How does a protein grip a surface made mostly of loops, where oily side chains lie among charged groups and backbone atoms that need hydrogen bonds? That is the problem posed by this site on a DUF4377 domain-containing protein from Spirosoma. A binder has to displace water there and make up for the bonds that water provided.

The target sequence: MKSLIRFFAAPLLGLSMLCACQSQPSDATPSDKVALGFQKSARLASGLTVRVDSLTDSRCPTGVTCIWAGQAVAAVTISAGADAQTRRLVLEPGQANRRDSTTVLFDNVTYKVVLREVIPYPVGNERPEQRAIIQIARL

The starting minibinder, 69 residues long: WINKKPLTFEEVQELLRRHAALADQRFRKGRSTYEARVRDREGRRYRVIMFPFTDENGEEKFNLAILPQ

This is the structural model for those sequences.
């Protein structure tokens, strides 16, 4: 019988939420930069989505000199809605990089895509999970 | 000794054969650590360390460090 009618649906202690909103750092700044592992995706401040399709790293570990400095390579897909474009980005240590960035065009807007780093940098023969630091800026 | 590309294991072995008379060569499977000790024609000893990685095609390749002993 008798309802639980005490639906004071009102109660707006909703105040607590207001406090949370004020102190949330994530609300302050959208990011044009992201760290992504193999087969991970993120949407950036530009509205574009970036996915790391492959990530390889042949760079010489610190503390030794190799016969080749090596390189880190990220294959990425950048998308805007249903439109997608793929790019191959390369970091070469100790070099002025010319393959670490590219451009993509979506809806007559050109964006620069930059591979800033691949972390962690190699140490010995260890193969930890790595992430590419990718930045996209509207040109 | 300078090279600007990754090497297969076979290419590493050929490189060592061309440049050194091998005194002791040990490669340790299963530990992901590949190391050889070599001697050049003047008798100088080196440690060759191979750093494995998987290339874009899924194949195992190596970078090398060559260290005097």
């Amino acid at each position: 019988m008798k309802s639980l009618i005490r639906f004071f649906a009102a109660p707006l202690l909703g105040l607590s939420m207001l406090c949370a909103c004020q102190s949330q750092p994530s609300d302050a700044t959208p990011s044009d930069k992201v760290a992504l592992g193999f087969q991970k995706s993120a949407r950036l401040a530009s509205g574009l989505t970036v996915r790391v399709d492959s990530l390889t790293d042949s760079r010489c570990p610190t503390g030794v000199t190799c016969i080749w400095a090596g390189q880190a390579v990220a294959a990425v897909t950048i998308s805007a809605g249903a439109d997608a474009q793929t790019r191959r980005l390369v970091l070469e240590p100790g070099q002025a990089n010319r393959r670490d960035s590219t451009t993509v065009l979506f809806d007559n807007v050109t964006y620069k895509v930059v591979l800033r780093e691949v972390i962690p940098y190699p140490v010995g023969n260890e193969r930890p999970e790595q992430r590419a630091i990718i930045q996209i800026a509207r040109l | 000794w300078i090279n600007k590309k990754p090497l297969t294991f076979e290419e590493v072995q050929e490189l060592l054969r061309r440049h050194a008379a091998l005194a002791d060569q040990r490669f340790r499977k299963g530990r992901s650590t590949y190391e050889a000790r070599v001697r050049d024609r003047e008798g100088r000893r080196y440690r060759v360390i191979m750093f494995p990685f998987t290339d874009e095609n899924g194949e195992e390749k190596f970078n090398l460090a060559i260290l005097p002993q």

Every structure here, and every conclusion about binding, is computed rather than measured. In each round a script mutates the parent, meaning the best design so far. Mutations are always in the binder.

## Round 1

Loop residue Lys5 grazes target Trp68, while Asn63, in strand 4, hydrogen-bonds to the backbone of target Ser58 and Trp68 and rests against Cys66 and Trp68. What do Lys5Glu and Asn63Tyr do?

They give a far poorer predicted binder, with no reliable placement on the target. Tyrosine probably cannot reproduce the small amide's backbone bonds, though the charge reversal may also matter.

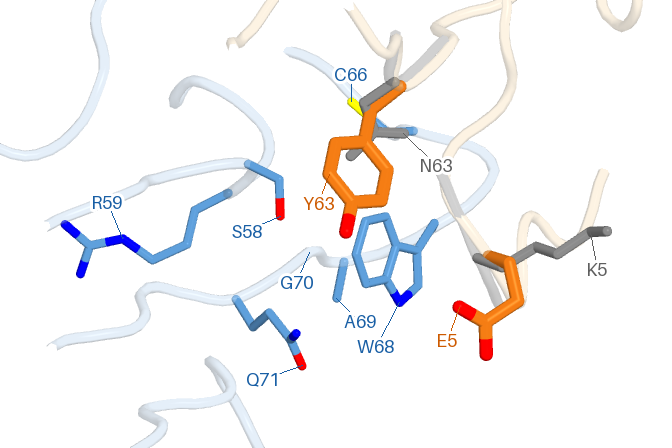
Asn63Tyr and Lys5Glu overlaid on the parent's pose near target Ser58, Cys66 and Trp68, with old side chains gray, new ones orange and target residues blue. These views use one predicted model apiece and draw its polar contacts as dashes; only those that persist from model to model count as bonds in the text.

## Round 2

Lys5 brushes target Trp68, and Leu15, in helix 1, only just reaches target Ile67. How does the design fare with Lys5Ile and Leu15Phe?

It is a much poorer predicted binder, and its docking is uncertain. Such faint original contacts do not explain the loss.

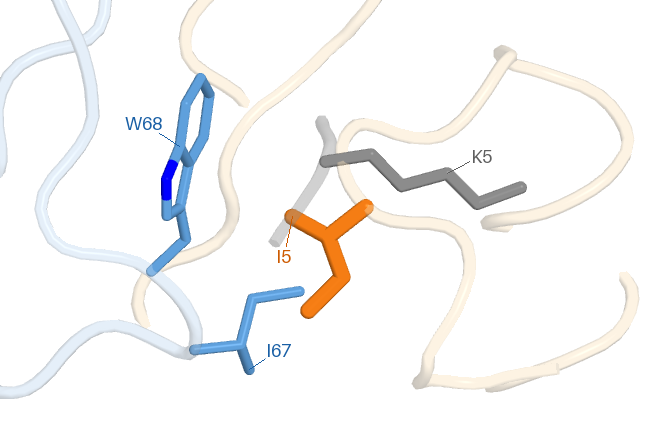
Lys5Ile beside target Ile67 and Trp68.

## Round 3

Phe53, in strand 3, lies against target Asp57 and Ser58, and Leu15 skims target Ile67. What if both turn polar, through Leu15Gln and Phe53Asn?

The result is a far poorer predicted binder without a dependable bound arrangement. Losing the ring plausibly removes a broad packing surface, and glutamine might loosen the binder's own core.

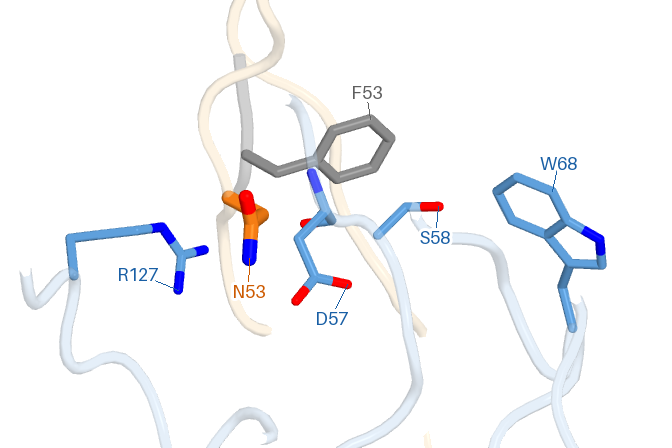
Phe53Asn overlaid on the parent's pose near target Asp57 and Ser58.

## Round 4

In strand 4, Leu64 meets target Ile67 through both packing and a backbone hydrogen bond, and Ala65 sits against target Val64. What follows from Leu64Ile and Ala65Gly?

This is a poorer predicted binder. Ile64 keeps both interactions, but Gly65 only grazes target Val64, Thr65 and Cys66. Binder Ile66 gains a backbone bond to target Thr65, and binder Leu67 reaches Val64. Glycine's flexibility may cost the strand more than these contacts return.

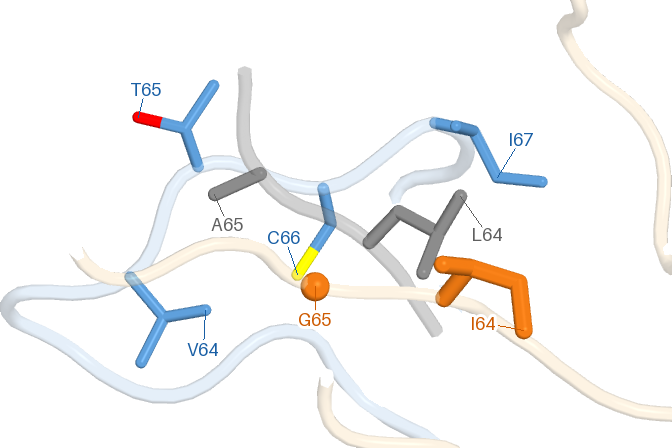
Leu64Ile and Ala65Gly along target Val64 to Ile67.

## Round 5

Lys4 lightly touches target Trp68, and Gly30, in strand 1, has no consistent partner on the target. Where do Lys4Arg and Gly30Val lead?

They yield a better predicted binder, which replaces the starting design as parent. Arg4 makes a backbone hydrogen bond with Trp68. Val30 hardly meets target Asn125, but binder Arg31 now leans on that residue and binder Ser32 pairs with its backbone. Valine may steady the strand and position these neighbours, although either mutation could account for the gain.

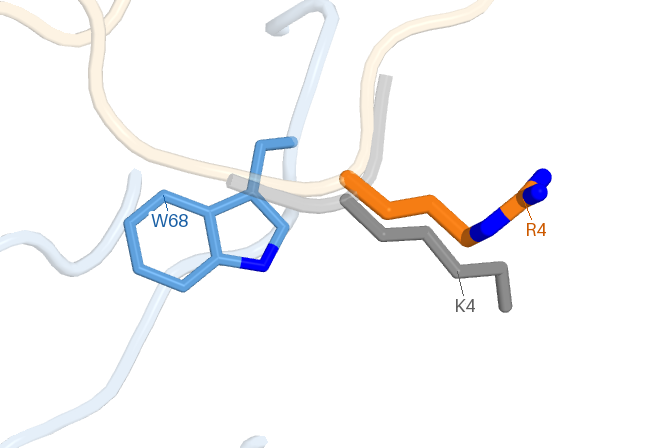
Lys4Arg beside target Trp68.

## Round 6

Arg4 has its backbone bond with target Trp68, and Pro6 nestles against the same residue. What is the effect of Arg4Lys with Pro6Gly?

A far poorer predicted binder emerges, with no trustworthy docked structure. Exchanging rigid proline for glycine probably slackens the loop while removing surface that covered the tryptophan, and the reversion at position 4 may add to this.

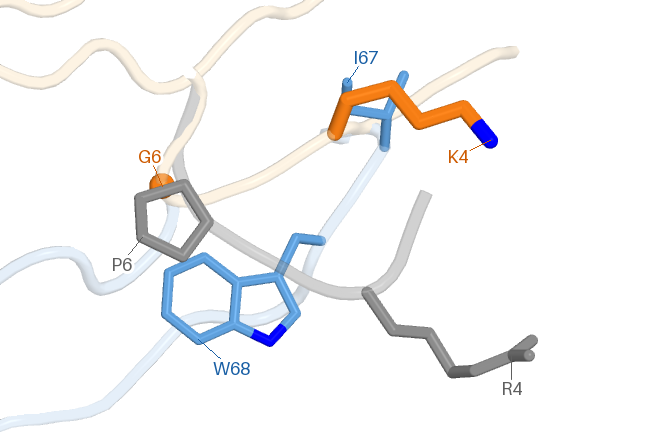
Arg4Lys and Pro6Gly overlaid on the parent's pose near target Ile67 and Trp68.

## Round 7

Asn3 rests on target Ile67, next to Arg4 and its bond with target Trp68. How do the conservative mutations Asn3Gln and Arg4Lys turn out?

Together they make a much poorer predicted binder. Gln3 reaches both target residues, but Lys4 merely brushes Trp68. Binder Glu56 also loses its packing with target Val73, as does binder Asn63 with target Cys66, suggesting that this loop influences how the whole binder sits.

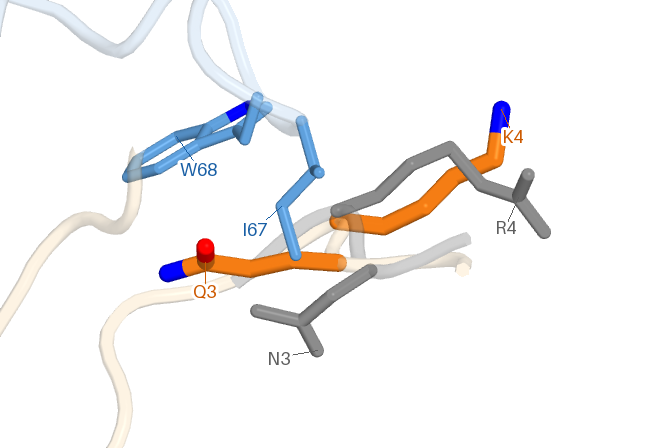
Asn3Gln and Arg4Lys beside target Ile67 and Trp68.

## Round 8

Arg31 leans on target Asn125, while Ser32 pairs with that residue's backbone and contacts target Arg127. What comes of Arg31Lys and Ser32Ala in this loop?

The variant is a better predicted binder, and both mutations are carried forward. The old contacts persist, Lys31 adds a salt bridge to target Glu126, and binder Phe53 reaches target Trp68. The new charge pair is a plausible contributor, and the backbone bond at position 32 needs no serine hydroxyl.

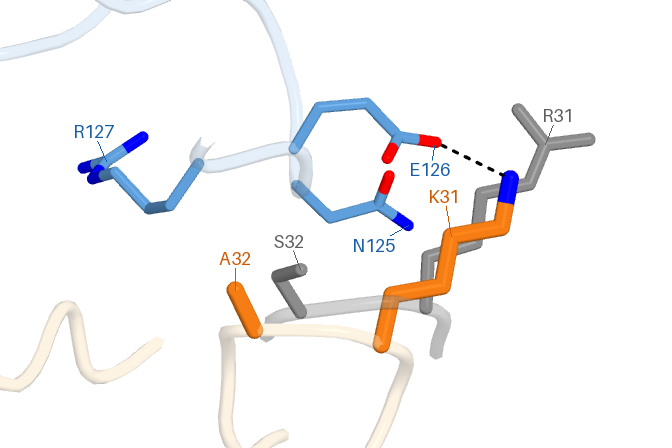
Ser32Ala and Arg31Lys with target Asn125, Glu126 and Arg127.

## Round 9

Arg4 bonds with target Trp68, which Lys5 only skims. What happens with Arg4Pro and Lys5Arg?

Predicted binding is about the same, so the parent stays. Both new residues graze Trp68, and Pro4 also grazes target Ile67. Packing appears between binder Ala32 and target Glu126 and between binder Ile66 and Ile67, while binder Leu7 leaves Ile67 and binder Phe53 leaves Trp68. The gains and losses may simply cancel.

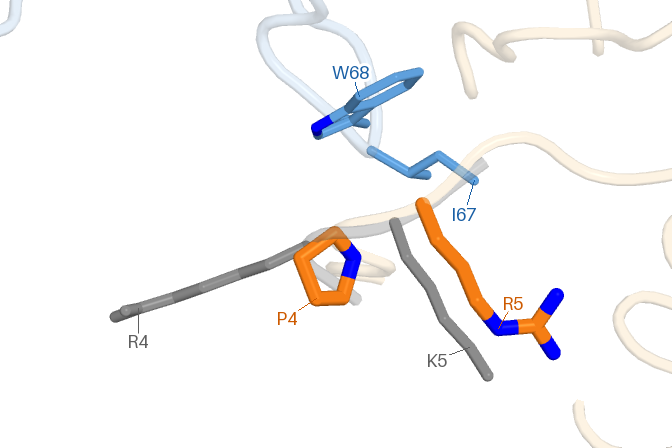
Arg4Pro and Lys5Arg near target Ile67 and Trp68.

## Round 10

Phe51, in strand 3, covers target Pro61 and Cys66, and Ala65 abuts target Val64. How does this nonpolar patch respond to Phe51Met and Ala65Leu?

The design is a far poorer predicted binder and cannot be placed with confidence. Leucine may crowd a closely approaching strand, and flexible methionine may be a weak substitute for a flat ring.

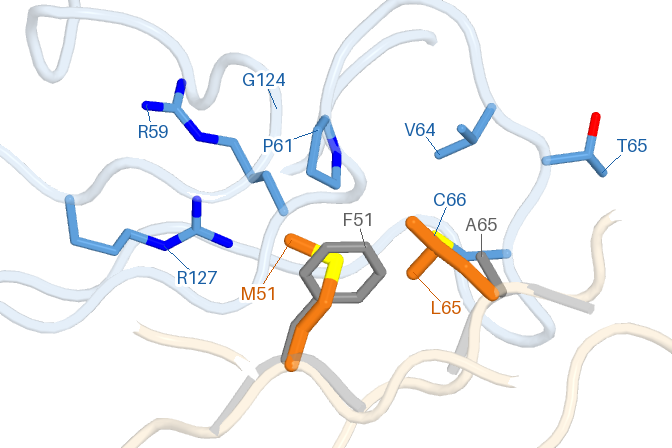
Phe51Met and Ala65Leu overlaid on the parent's pose near target Pro61, Val64 and Cys66.

## Round 11

Arg4 still bonds with target Trp68, with Lys5 at its fringe. What about Arg4Val and Lys5Arg?

This pair gives a poorer predicted binder. Val4 lies against target Ile67 without the Trp68 bond, and Arg5 just brushes Ile67. Only position 4 differs from round 9, so proline suits this setting better than valine, perhaps because it restrains the loop.

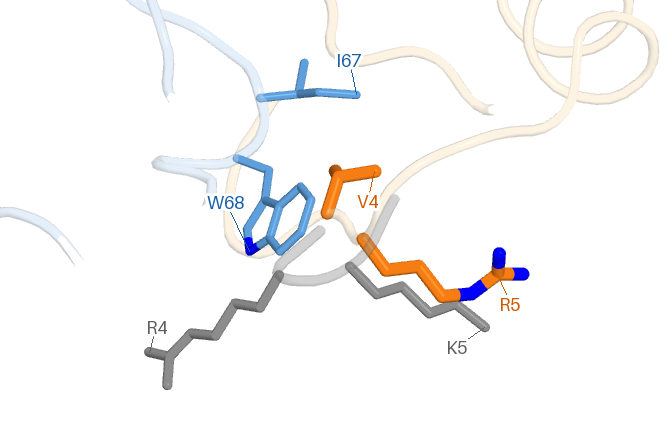
Arg4Val and Lys5Arg near target Ile67 and Trp68.

## Round 12

Phe53 contacts target Ser58 and Trp68, and Ala65 meets target Val64. What do the polar groups of Phe53Tyr and Ala65Gln bring?

The outcome is a much poorer predicted binder, lacking a credible complex. As in round 10, a larger residue at position 65 may not fit, although burying tyrosine's hydroxyl could also be costly.

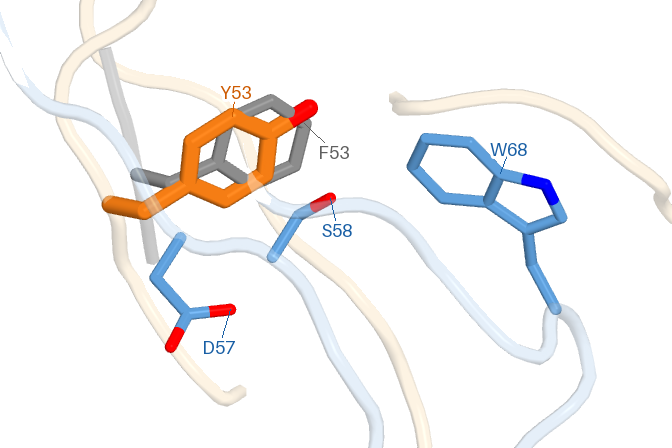
Phe53Tyr with target Asp57, Ser58 and Trp68.

## Round 13

Arg4 holds its backbone bond with target Trp68, and Leu7, in the same loop, rests on target Ile67. How do Arg4Pro and Leu7Tyr compare?

They produce a better predicted binder, which becomes the parent. Pro4 sits against Trp68, Tyr7 and binder Ile2 against Ile67, and binder Ala32 against target Glu126. Binder Phe53 lets go of Trp68, and binder Ala65 and Leu67 of target Val64. A stiffer loop wrapping the two hydrophobic target residues may outweigh those losses, but neither mutation is tested alone.

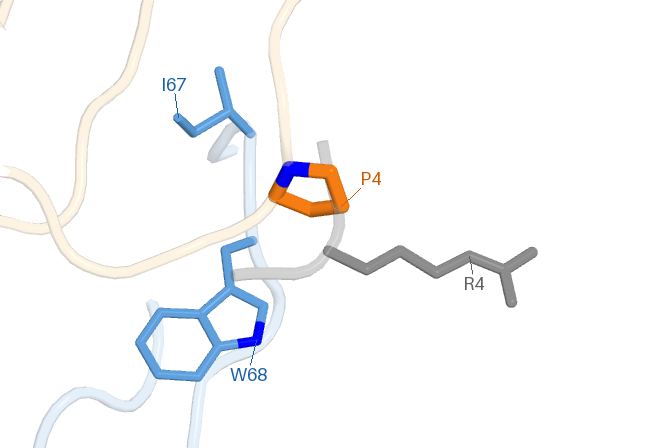
Arg4Pro beside target Ile67 and Trp68.

## Round 14

Pro4 lies on target Trp68. Loop residue Glu56 touches target Val73 and Arg88, forming a salt bridge with the latter. What results from Pro4Ile and Glu56Val?

The variant is a far poorer predicted binder. Ile4 contacts target Ile67 and Trp68, and Val56 retains the packing but not the salt bridge, while contacts shift elsewhere. Nonpolar contact seemingly cannot replace the charge pair, proline's rigidity, or both.

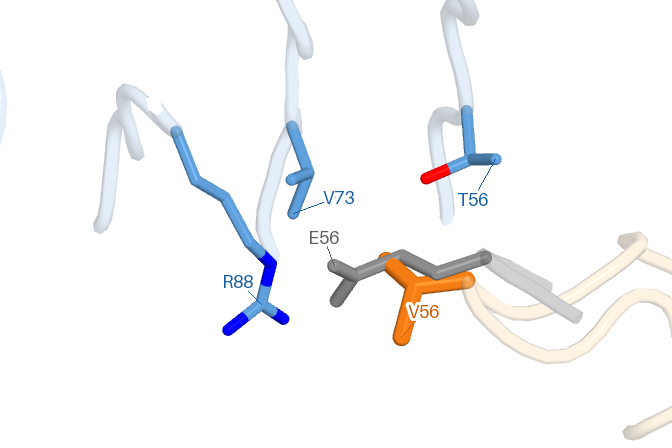
Glu56Val with target Thr56, Val73 and Arg88.

## Round 15

Pro6 rests against target Trp68, and Glu56 spans target Val73 and Arg88. Where do Pro6Tyr and Glu56Asp take the design?

It becomes a much poorer predicted binder. Yet Tyr6 hydrogen-bonds to target Ser58 and lies against Ser58, Trp68 and Gly70, and Asp56 keeps the salt bridge, though not the packing. Proline's loop shape or glutamate's longer reach may matter more than the added contacts.

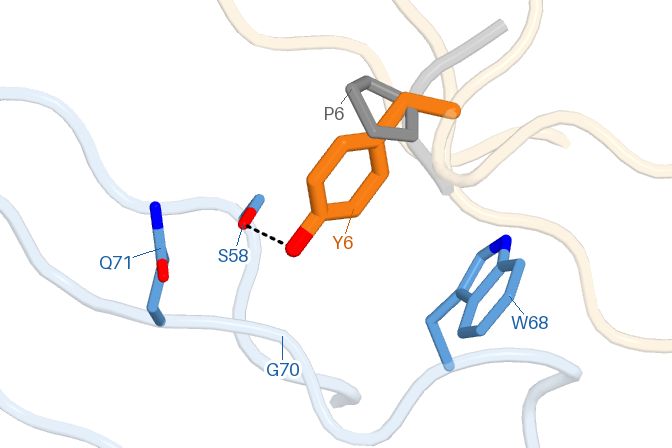
Pro6Tyr among target Ser58, Trp68 and Gly70.

## Round 16

Thr33, in strand 2, sits against target Asn125, and Pro52, in strand 3, scarcely reaches target Arg127. What do Thr33Tyr and Pro52Lys change?

They leave a far poorer predicted binder. Tyr33 only grazes Asn125, although Lys52 gains a backbone bond with it and binder Tyr34 moves against it. Binder Lys31 loses both Asn125 and its salt bridge to target Glu126, so a disturbed grip on this target loop is a likely cause.

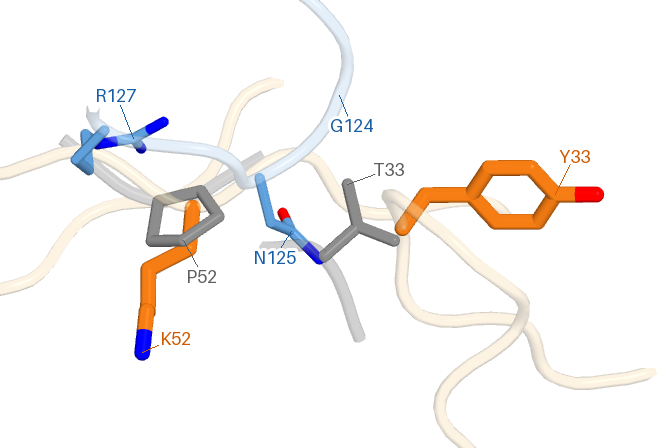
Pro52Lys and Thr33Tyr near target Gly124, Asn125 and Arg127.

## Round 17

With Pro6 on target Trp68, and Glu56 touching target Val73 and pairing with Arg88, how do Pro6Arg and Glu56Phe fare?

The design is a far poorer predicted binder, with no convincing position on the target. Losing the proline ring, the negative charge, or both could explain it.

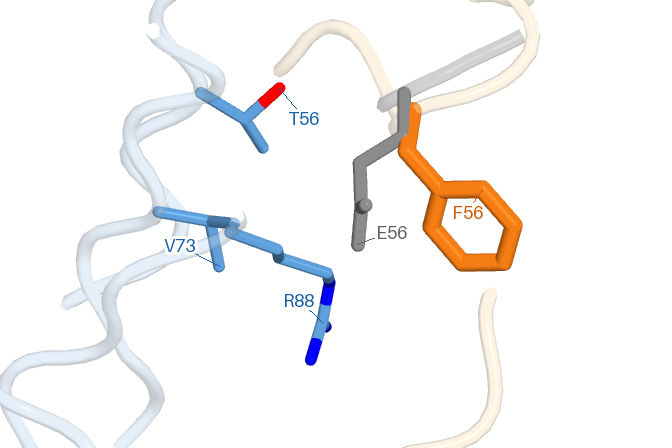
Glu56Phe overlaid on the parent's pose near target Thr56, Val73 and Arg88.

## What the predictions favor

The best design overall comes from round 13 and carries Lys4Pro, Leu7Tyr, Gly30Val, Arg31Lys and Ser32Ala. It is a far better predicted binder than the start, with a confidently modelled interface.

Its sequence: WINPKPYTFEEVQELLRRHAALADQRFRKVKATYEARVRDREGRRYRVIMFPFTDENGEEKFNLAILPQ

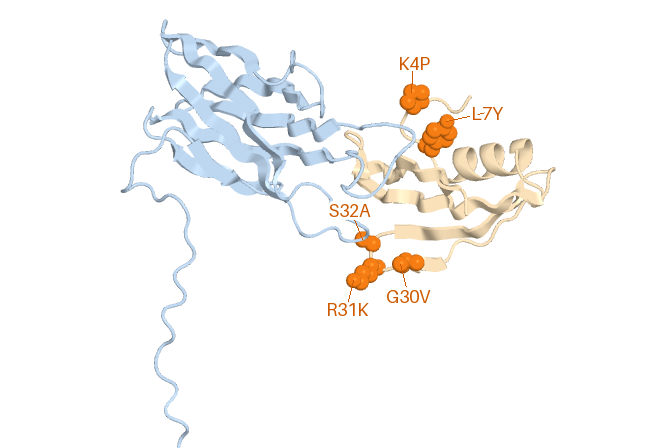
The whole final complex, with the target pale blue, the binder pale orange and side chains that differ from the start as orange spheres.

Because the mutations come in pairs, most preferences at single positions are inferences. The predictions favor a firm, largely nonpolar wrap around target Ile67 and Trp68. Binder Ile2, Tyr7, Leu64 and Ile66 surround the isoleucine, Pro4 and Pro6 meet the tryptophan, and the amide of Asn63 bonds to the nearby target backbone. Aromatic rings at binder positions 51 and 53 cover the target's Pro61 and Ser58 regions, respectively.

They also favor backbone pairing, from binder Leu64 to target Ile67 and from binder Ala32 to target Asn125, supported by matched charges: binder Lys31 for target Glu126, and a full-length glutamate at binder position 56 for target Arg88.

The predictions argue against replacing binder Pro6, Phe51, Phe53, Glu56 or Asn63, and against either shrinking or enlarging Ala65. Extra contacts alone are no guarantee: the favored designs add theirs while keeping these residues in place.